The target is a DUF4232 domain-containing protein from Streptacidiphilus.

Target sequence: MKPQMKKAAAAAAAATACATLLVGAGSGSAFAQGAHAPAGCSTADLKVALHPDDNQAGVGNFGEDLVFTNASRQTCTVYGYPGLGLLGSTHGALPIKVVWGSTYFVHDPGRHTVTLRPGQSAWADLAWNAPYGVKSVKPAYLEVTPPNQWTHVTLRFAPGAIDDSALHVTALAAGSAPRV

Starting minibinder sequence: MVAPDPRLNPDVLAEAKRLAEELRRRLIAQGVPESDITIEVQPENGVQVFVRRPGTVRSYTLNPKDPAA

This is the structural model for those sequences.
């Protein structure tokens, strides 16, 4: 009734625990966080970049791909839409409206969990309009906060003037943006 | 403050309000005046919280449930 457990515990402590505990010992609490499902990616775990896409231009609509890459050594997840902010050339905060959903270029997949192994990416389409009315802003930087996070990264973002200070963004999806 | 869309699932609305209140408390504790915090609820998508003050205009996103958890 009990002898198997003692020998399995000893083997787990030496060999099997080495595979699990070595990562735990070398990586600290990372395995504890992801024992059943991986933890959410923190801002510090992600490299965030804007990728130009020449095909995302038409009829006064423009877009780029916002890419989140797991730069950590641990698998983590992202779920939902990013938070956004706009800064001018002097780093002054600009007005912003953030519209979730399909953009002119990309159908919104809706919120879903994306699992990122080290080096894997998720992406969202970021889209805007050239000025049509009287209200516009001219950003020089974009602040990006991953879903459910409190800290941001700052990217260069100088698309020219943006109508109504509005940015449209899709939910994060796995992999590279589809070719338009 | 933007009122929730009445078509939202009541459980999703309750979780969105809880998450928005948690973020509001954290921002206030960091020195953001409550009057600078705007909550916007979008049906089926979740809660955006905007901080609108000199030097900072930024959104944060809260998702009522994380099915990966």
């Amino acid at each position: 009734m009990k002898p198997q457990m003692k020998k399995a515990a000893a083997a787990a402590a030496a060999a099997t625990a080495c595979a699990t505990l070595l990562v735990g010992a070398g990586s600290g609490s990372a395995f504890a966080q992801g024992a059943h499902a991986p933890a959410g990616c923190s801002t510090a775990d992600l490299k965030v970049a804007l990728h130009p896409d020449d095909n995302q231009a038409g009829v006064g609509n423009f877009g780029e791909d916002l890419v989140f890459t797991n730069a950590s050594r641990q698998t983590c997840t992202v779920y939902g839409y990013p938070g956004l902010g706009l800064l001018g050339s002097t780093h002054g905060a600009l007005p912003i409206k953030v519209v979730w959903g399909s953009t002119y270029f990309v159908h919104d997949p809706g919120r879903h969990t994306v699992t990122l192994r080290p080096g894997q990416s998720a992406w969202a389409d970021l889209a805007w309009n050239a000025p049509y009315g009287v209200k516009s802003v001219k950003p020089a930087y974009l602040e990006v906060t991953p879903p459910n996070q409190w800290t941001h990264v700052t990217l260069r973002f100088a698309p020219g003037a943006i109508d109504d200070s509005a940015l449209h963004v899709t939910a994060l999806a796995a992999g590279s943006a589809p070719r338009v | 403050m933007v009122a929730p869309d009445p078509r939202l699932n009541p459980d999703v609305l309750a979780e969105a309000k809880r998450l928005a209140e948690e973020l509001r408390r954290r921002l206030i504790a960091q020195g953001v005046p409550e009057s600078d915090i705007t909550i916007e609820v979008q049906p089926e998508n979740g809660v955006q919280v905007f901080v609108r003050r000199p030097g900072t205009v930024r959104s944060y996103t809260l998702n009522p449930k994380d099915p990966a958890a």

Every structure here is a prediction, and every statement about binding is inferred from those models, with nothing measured.

The first design puts histidine in place of the binder's Leu23, in the first helix, and is predicted to bind more tightly. The starting binder cannot be placed reliably on the target, whereas this one settles with His23 against the target's Trp150. An imidazole ring can meet an indole face-on or edge-on while tolerating water, which may suit this spot better than leucine does. This design becomes the parent, the best so far and the base for further substitutions.

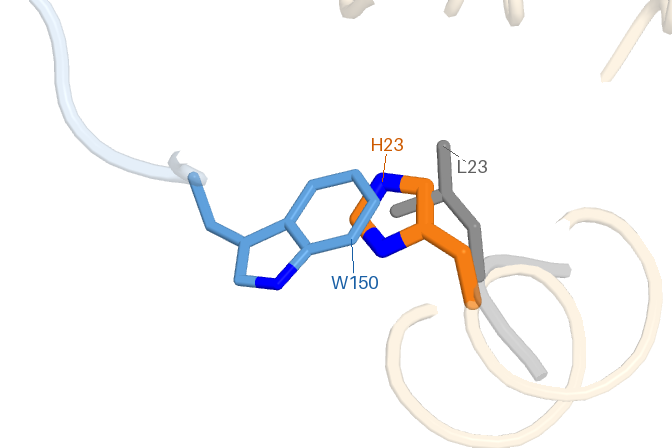
Histidine (orange) in place of the binder's Leu23 (gray), with the target's Trp150 in blue. Each close-up shows one of several predicted models, with close polar atoms joined by dashes; the description keeps to bonds found in a majority of the models.

With glycine in place of Asn45 and asparagine in place of Arg58, computed binding goes up sharply. In the binder's second strand, Asn45 lies against target Tyr81 and Trp100 and bonds through its backbone to target Arg111; glycine only grazes that arginine. In the third strand, Arg58 forms a salt bridge with target Glu143 and rests on target His152, while Asn58 hydrogen-bonds to the target backbone at Trp150. Binder Thr56 now bonds to Glu143, although binder Thr61 loses some packing. Smaller side chains may let the strands seat better, but neither substitution can be credited alone. Both pass into the new parent.

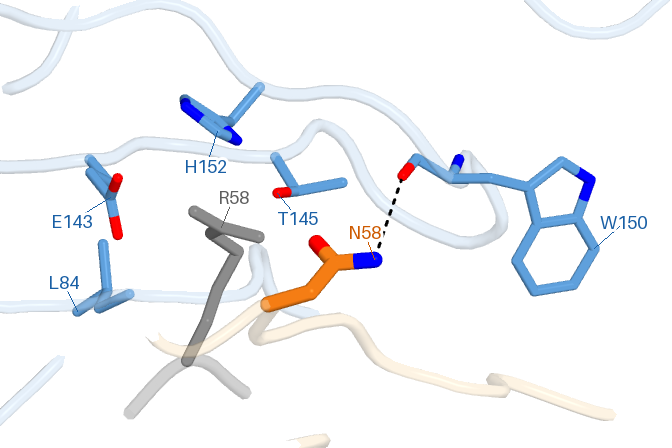
Asparagine in place of Arg58, with target Leu84, Glu143, Thr145, Trp150 and His152.

Arginine in place of Tyr60, in the third strand, is predicted to weaken binding. Tyrosine spans the target's Thr145 and Trp150, but arginine keeps only the tryptophan, and a new contact from binder Arg26 to that same residue does not compensate. A flexible, charged chain probably covers this patch less well than the phenol ring. The parent keeps Tyr60.

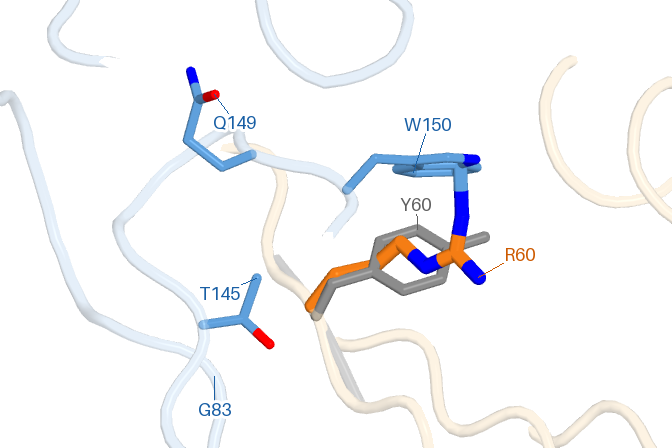
Arginine in place of Tyr60, beside target Gly83, Thr145, Gln149 and Trp150.

Predicted affinity is much lower with leucine in place of Asn63, in the loop after the third strand. The asparagine side chain hydrogen-bonds to the backbone of target Tyr81 and to target Asn148. Leucine, similar in size, preserves the packing against target Tyr79, Gly80 and Arg111 and even adds Trp100, but it can make neither side-chain bond. The site appears to need the amide's polarity more than extra hydrophobic surface, and Asn63 stays.

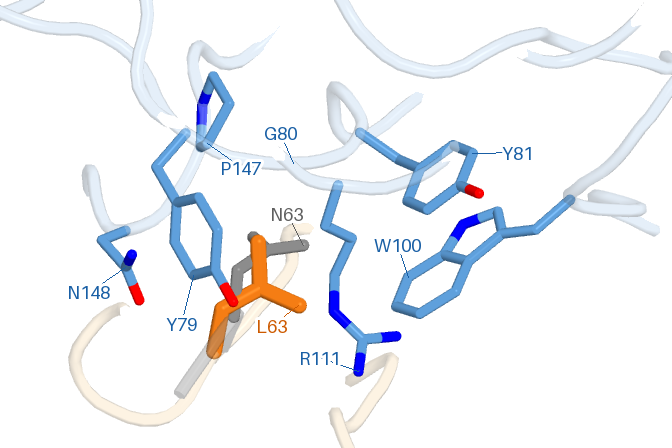
Leucine in place of Asn63, among target Tyr79, Gly80, Tyr81, Trp100, Arg111 and Asn148.

Glutamate in place of Asp66, further along that loop, leaves computed binding essentially unchanged. Aspartate only brushes the target's Tyr79, and the longer acid finds no lasting partner. The bond from binder Asn58 to the target backbone also disappears, which suggests that losing it costs little by itself. The parent is retained.

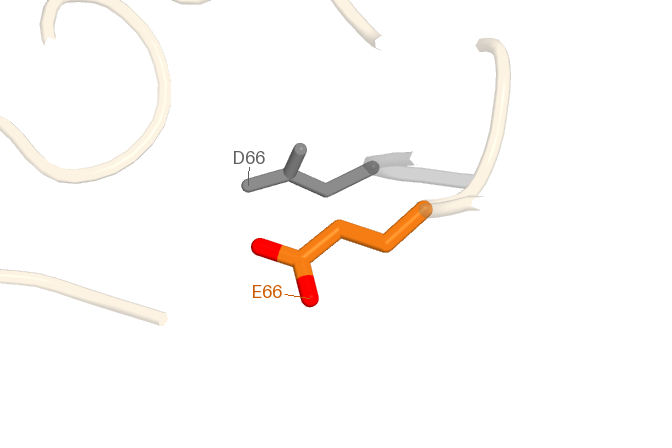
Glutamate in place of Asp66, with no target residue near enough to draw.

When tyrosine stands in place of Leu62 and leucine in place of Lys65, the modelled interaction gets much weaker. Binder position 62, in the third strand, still meets target Trp150, and loop position 65 still meets target Tyr79 while adding target Ala32. Binder Asn58 loses its bond to the target backbone, but other contacts appear. These shifts do not explain so large a drop or reveal which substitution causes it. Neither is kept.

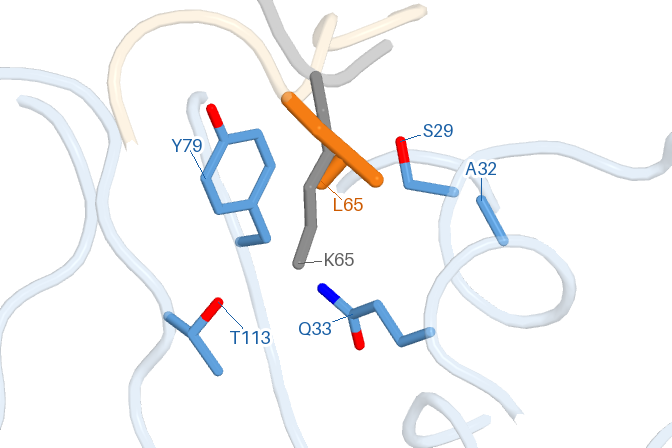
Leucine in place of Lys65, near target Ala32, Tyr79 and Thr113.

A design with lysine in place of Val57 and tryptophan in place of Tyr60 is predicted to bind far more weakly. Both lie in the third strand. Valine sits against target Ala93, whereas lysine merely skims target Leu94 and Ile96. The new tryptophan contacts target Trp150 and bonds to its backbone, but gives up target Thr145, and binder Leu62 loses its own hold on Trp150. A charge beside a nonpolar patch, an oversized ring, or both could be responsible. The parent stands.

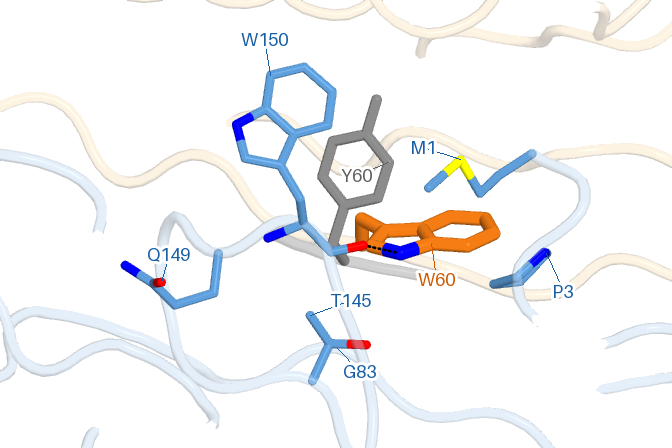
Tryptophan in place of Tyr60, with target Gly83, Thr145, Gln149 and Trp150.

Isoleucine in place of Gln48, in the second strand, lowers predicted affinity. Either side chain lies against the target's Val98 and Trp100, but only glutamine also hydrogen-bonds to the Val98 backbone. Although isoleucine generally favors strands, it cannot satisfy a backbone polar group, and that loss probably outweighs the contacts gained elsewhere. Gln48 remains.

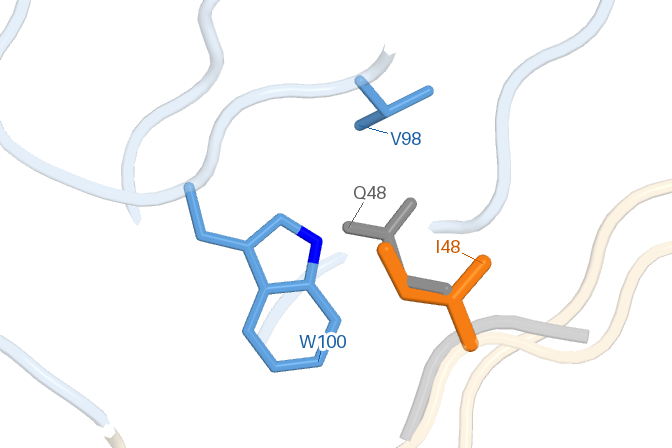
Isoleucine in place of Gln48, next to target Val98 and Trp100.

Computed binding goes down with phenylalanine in place of Tyr60. Only a hydroxyl is removed, and the ring still meets target Trp150, yet contact with target Thr145 is lost, as it is with arginine and tryptophan. The hydroxyl may provide the reach or orientation needed to cover both residues. New packing between binder Ser59 and target Gly83 does not make up the difference, and the parent is unchanged.

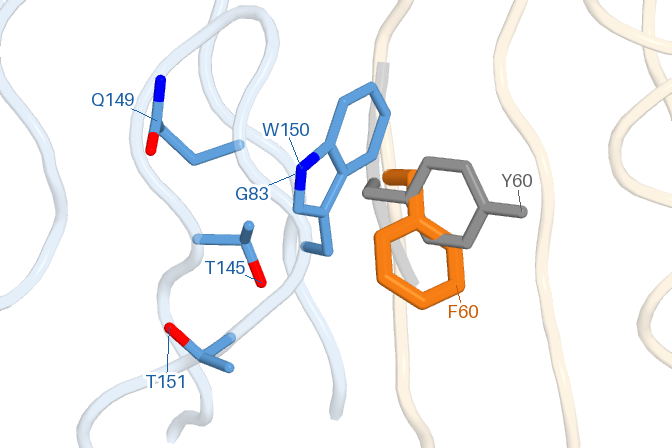
Phenylalanine in place of Tyr60, alongside target Gly83, Thr145, Trp150 and Thr151.

Serine in place of Thr61, in the third strand, is predicted to weaken binding greatly. Like threonine, serine hydrogen-bonds to the backbone of target Tyr81, touches target Trp100 and pairs backbone to backbone with target Asn148. Only the apparently dispensable bond from binder Asn58 goes, so the contacts leave the result unexplained. Threonine's methyl group may fill space or steady the strand and its hydroxyl. The parent keeps threonine.

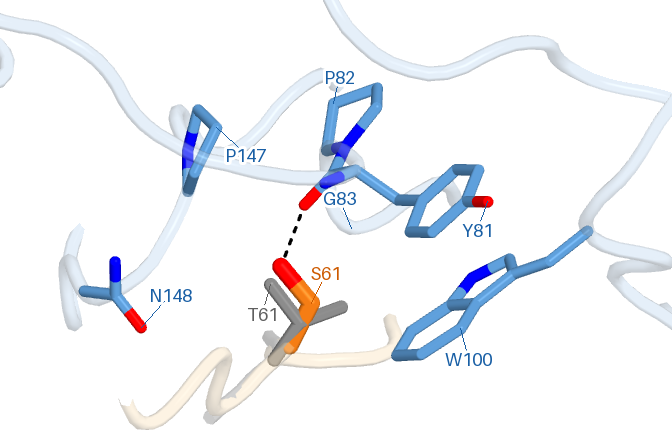
Serine in place of Thr61, among target Tyr81, Pro82, Trp100 and Asn148.

With lysine in place of Glu44 and proline in place of Leu62, predicted affinity is far lower. In the parent, the loop residue Glu44 rests on target Trp100 and bonds through its backbone to target Arg111, while Leu62 covers target Trp150. The new design has no dependable binding mode. Lysine brings positive charge near an arginine, and proline removes a backbone NH and may distort the third strand; either could do the damage. Both are set aside.

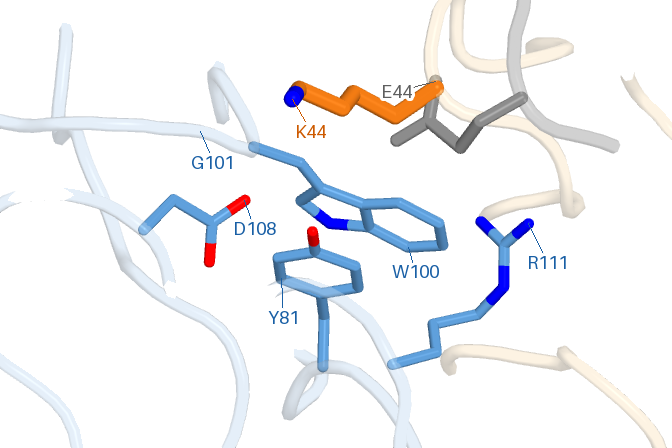
Lysine in place of Glu44, near target Tyr81, Trp100, Asp108 and Arg111.

Leucine in place of Thr61 makes the modelled interaction much weaker. The binder's placement becomes uncertain, so no new contacts can be assigned. Leucine lacks the hydroxyl that bonds to the backbone of target Tyr81, and its greater length may hinder the close approach needed for backbone pairing with target Asn148. It is not carried forward.

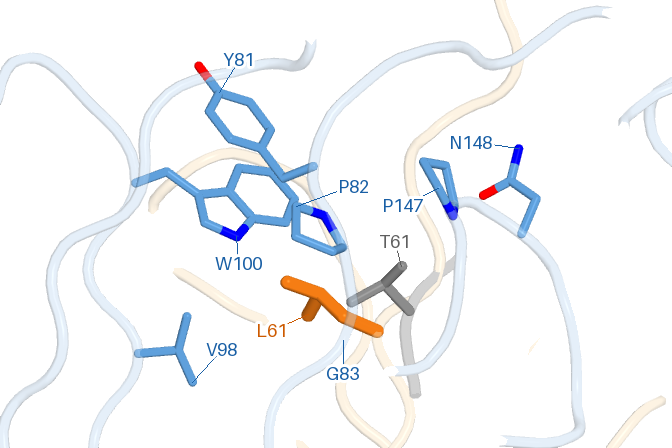
Leucine in place of Thr61, with target Tyr81, Pro82, Val98, Trp100 and Asn148.

Phenylalanine in place of Thr61, together with alanine in place of Lys65, sends computed binding steeply down. Again no trustworthy complex emerges. A large ring without a hydroxyl probably fits poorly between target Tyr81 and Trp100, and alanine removes most of the chain that lies on target Tyr79. The two effects cannot be separated, although changing binder position 61 alone has already been enough for a large loss. The parent stays as it is.

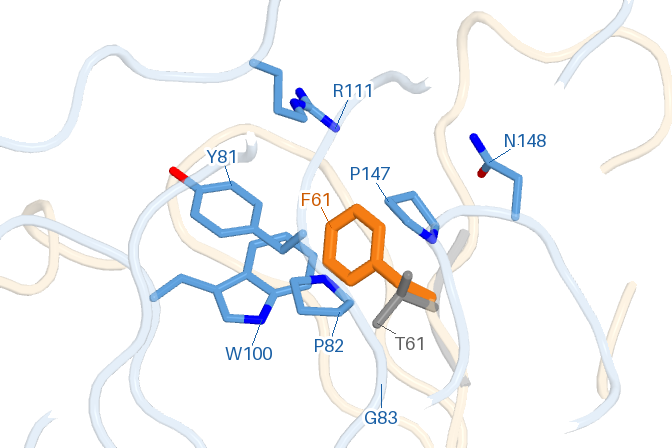
Phenylalanine in place of Thr61, overlaid on the parent's pose with target Tyr81, Trp100, Arg111 and Asn148.

Proline in place of Asp66 is predicted to strengthen binding. This loop position still makes only glancing contact with target Tyr79, but elsewhere binder Arg7 gains a salt bridge to target Asp108. Since glutamate here makes no difference, the benefit may come from stiffening the loop or removing a negative charge; the local contacts do not say which. This design becomes the parent.

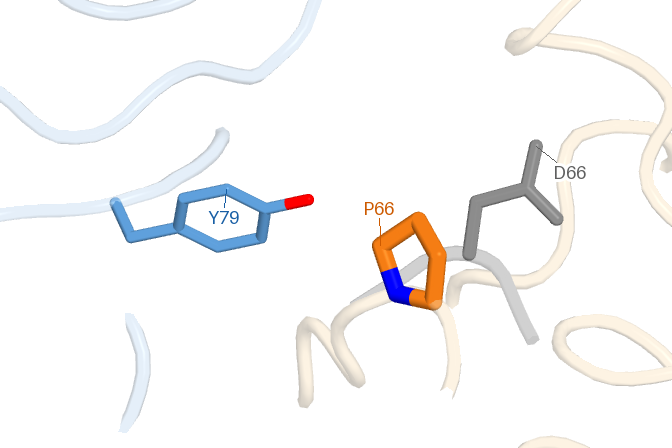
Proline in place of Asp66, beside target Tyr79.

The design carrying lysine in place of Gly55 and valine in place of Thr61 is predicted to bind much more weakly. Loop position 55 stays at the fringe of target His91. Valine, nearly threonine's shape, keeps the backbone pairing with target Asn148 and nestles against target Tyr81, Pro82 and Trp100, but cannot hydrogen-bond to the Tyr81 backbone. The missing hydroxyl is a plausible cause, though the loop may also need glycine's flexibility. Neither substitution is adopted.

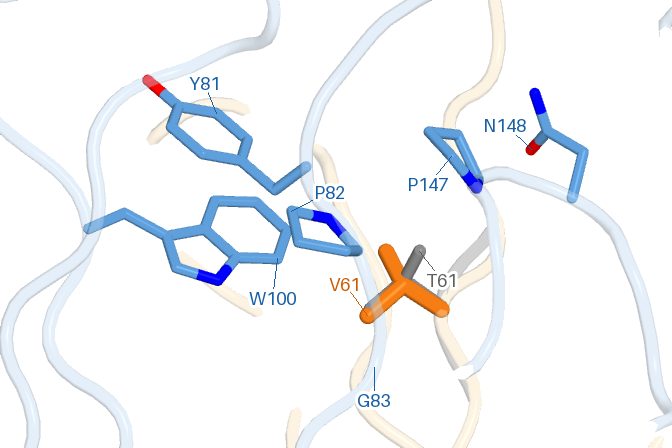
Valine in place of Thr61, surrounded by target Tyr81, Pro82, Trp100 and Asn148.

The modelled interaction gets weaker with phenylalanine in place of Val47, in the second strand. Both residues make only marginal contact with target Trp100, but the backbone of binder Val57 loses a hydrogen bond to target Glu143. The effect may therefore be indirect, with the larger ring disturbing the binder's own packing and shifting the neighboring strand. Val47 is retained.

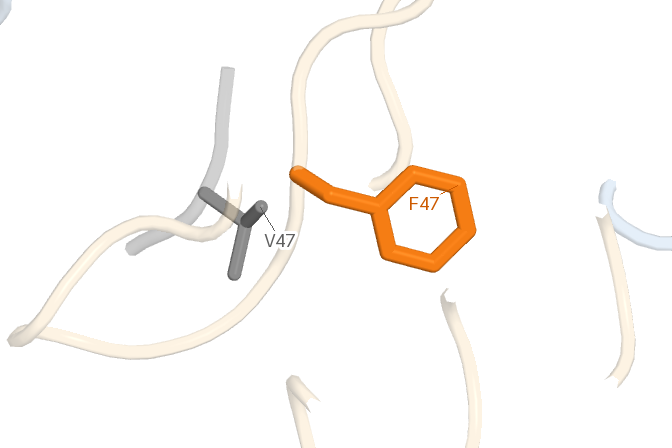
Phenylalanine in place of Val47, with no target residue close enough to show.

Glutamate in place of Val57 and aspartate in place of Tyr60 together lower predicted affinity by a wide margin. Glu57 trades valine's packing on target Ala93 for loose contacts across a largely nonpolar patch, including target Leu84, Leu94 and Ile96. Asp60 keeps target Trp150 but loses target Thr145. Binder Asn58 and Ser59 find new hydrogen bonds, while the Arg7 salt bridge and Ser59's packing on Leu84 vanish. Removing water from two acids at hydrophobic sites is probably costly, though their shares are unknown. The parent is kept.

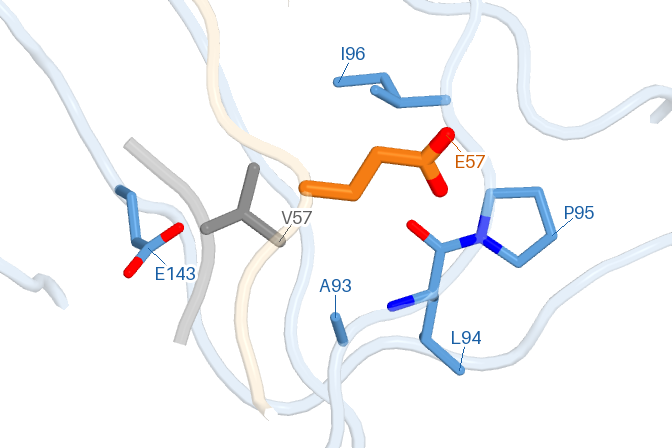
Glutamate in place of Val57, near target Ala93, Leu94, Pro95, Ile96 and Glu143.

The best design of the series carries His23, Gly45, Asn58 and Pro66, and is predicted to bind far more tightly than the start, through a confidently modelled interface.

Final sequence: MVAPDPRLNPDVLAEAKRLAEEHRRRLIAQGVPESDITIEVQPEGGVQVFVRRPGTVNSYTLNPKPPAA

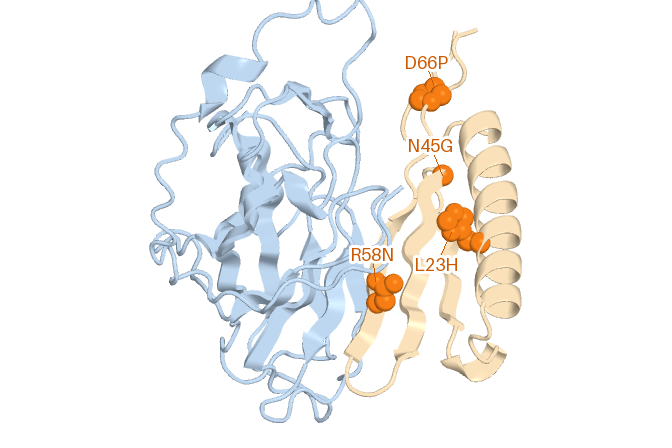
The whole final complex, with the target pale blue, the binder pale orange and side chains that differ from the start as orange spheres.

The predictions favor a binder whose third strand and following loop hydrogen-bond to the target backbone while packing against the target's Trp100 and Trp150. Binder position 61 prefers threonine, apparently for both its hydroxyl and its compact branched shape. Position 60 prefers tyrosine, the only residue tried there that covers both target Thr145 and Trp150. Amides suit positions 48 and 63, where they bond to the target backbone at Val98 and Tyr81, respectively.

Around this core, the models favor histidine at binder position 23, valine over phenylalanine at 47, proline at 66, and Gly45 with Asn58 as a pair. Binder Phe50, Val57 and Leu62 supply nonpolar contacts, though none is varied alone. The predictions argue against exchanging hydrogen-bonding side chains for hydrocarbons, enlarging or trimming Thr61, and placing charge at position 60 or, less certainly, 57.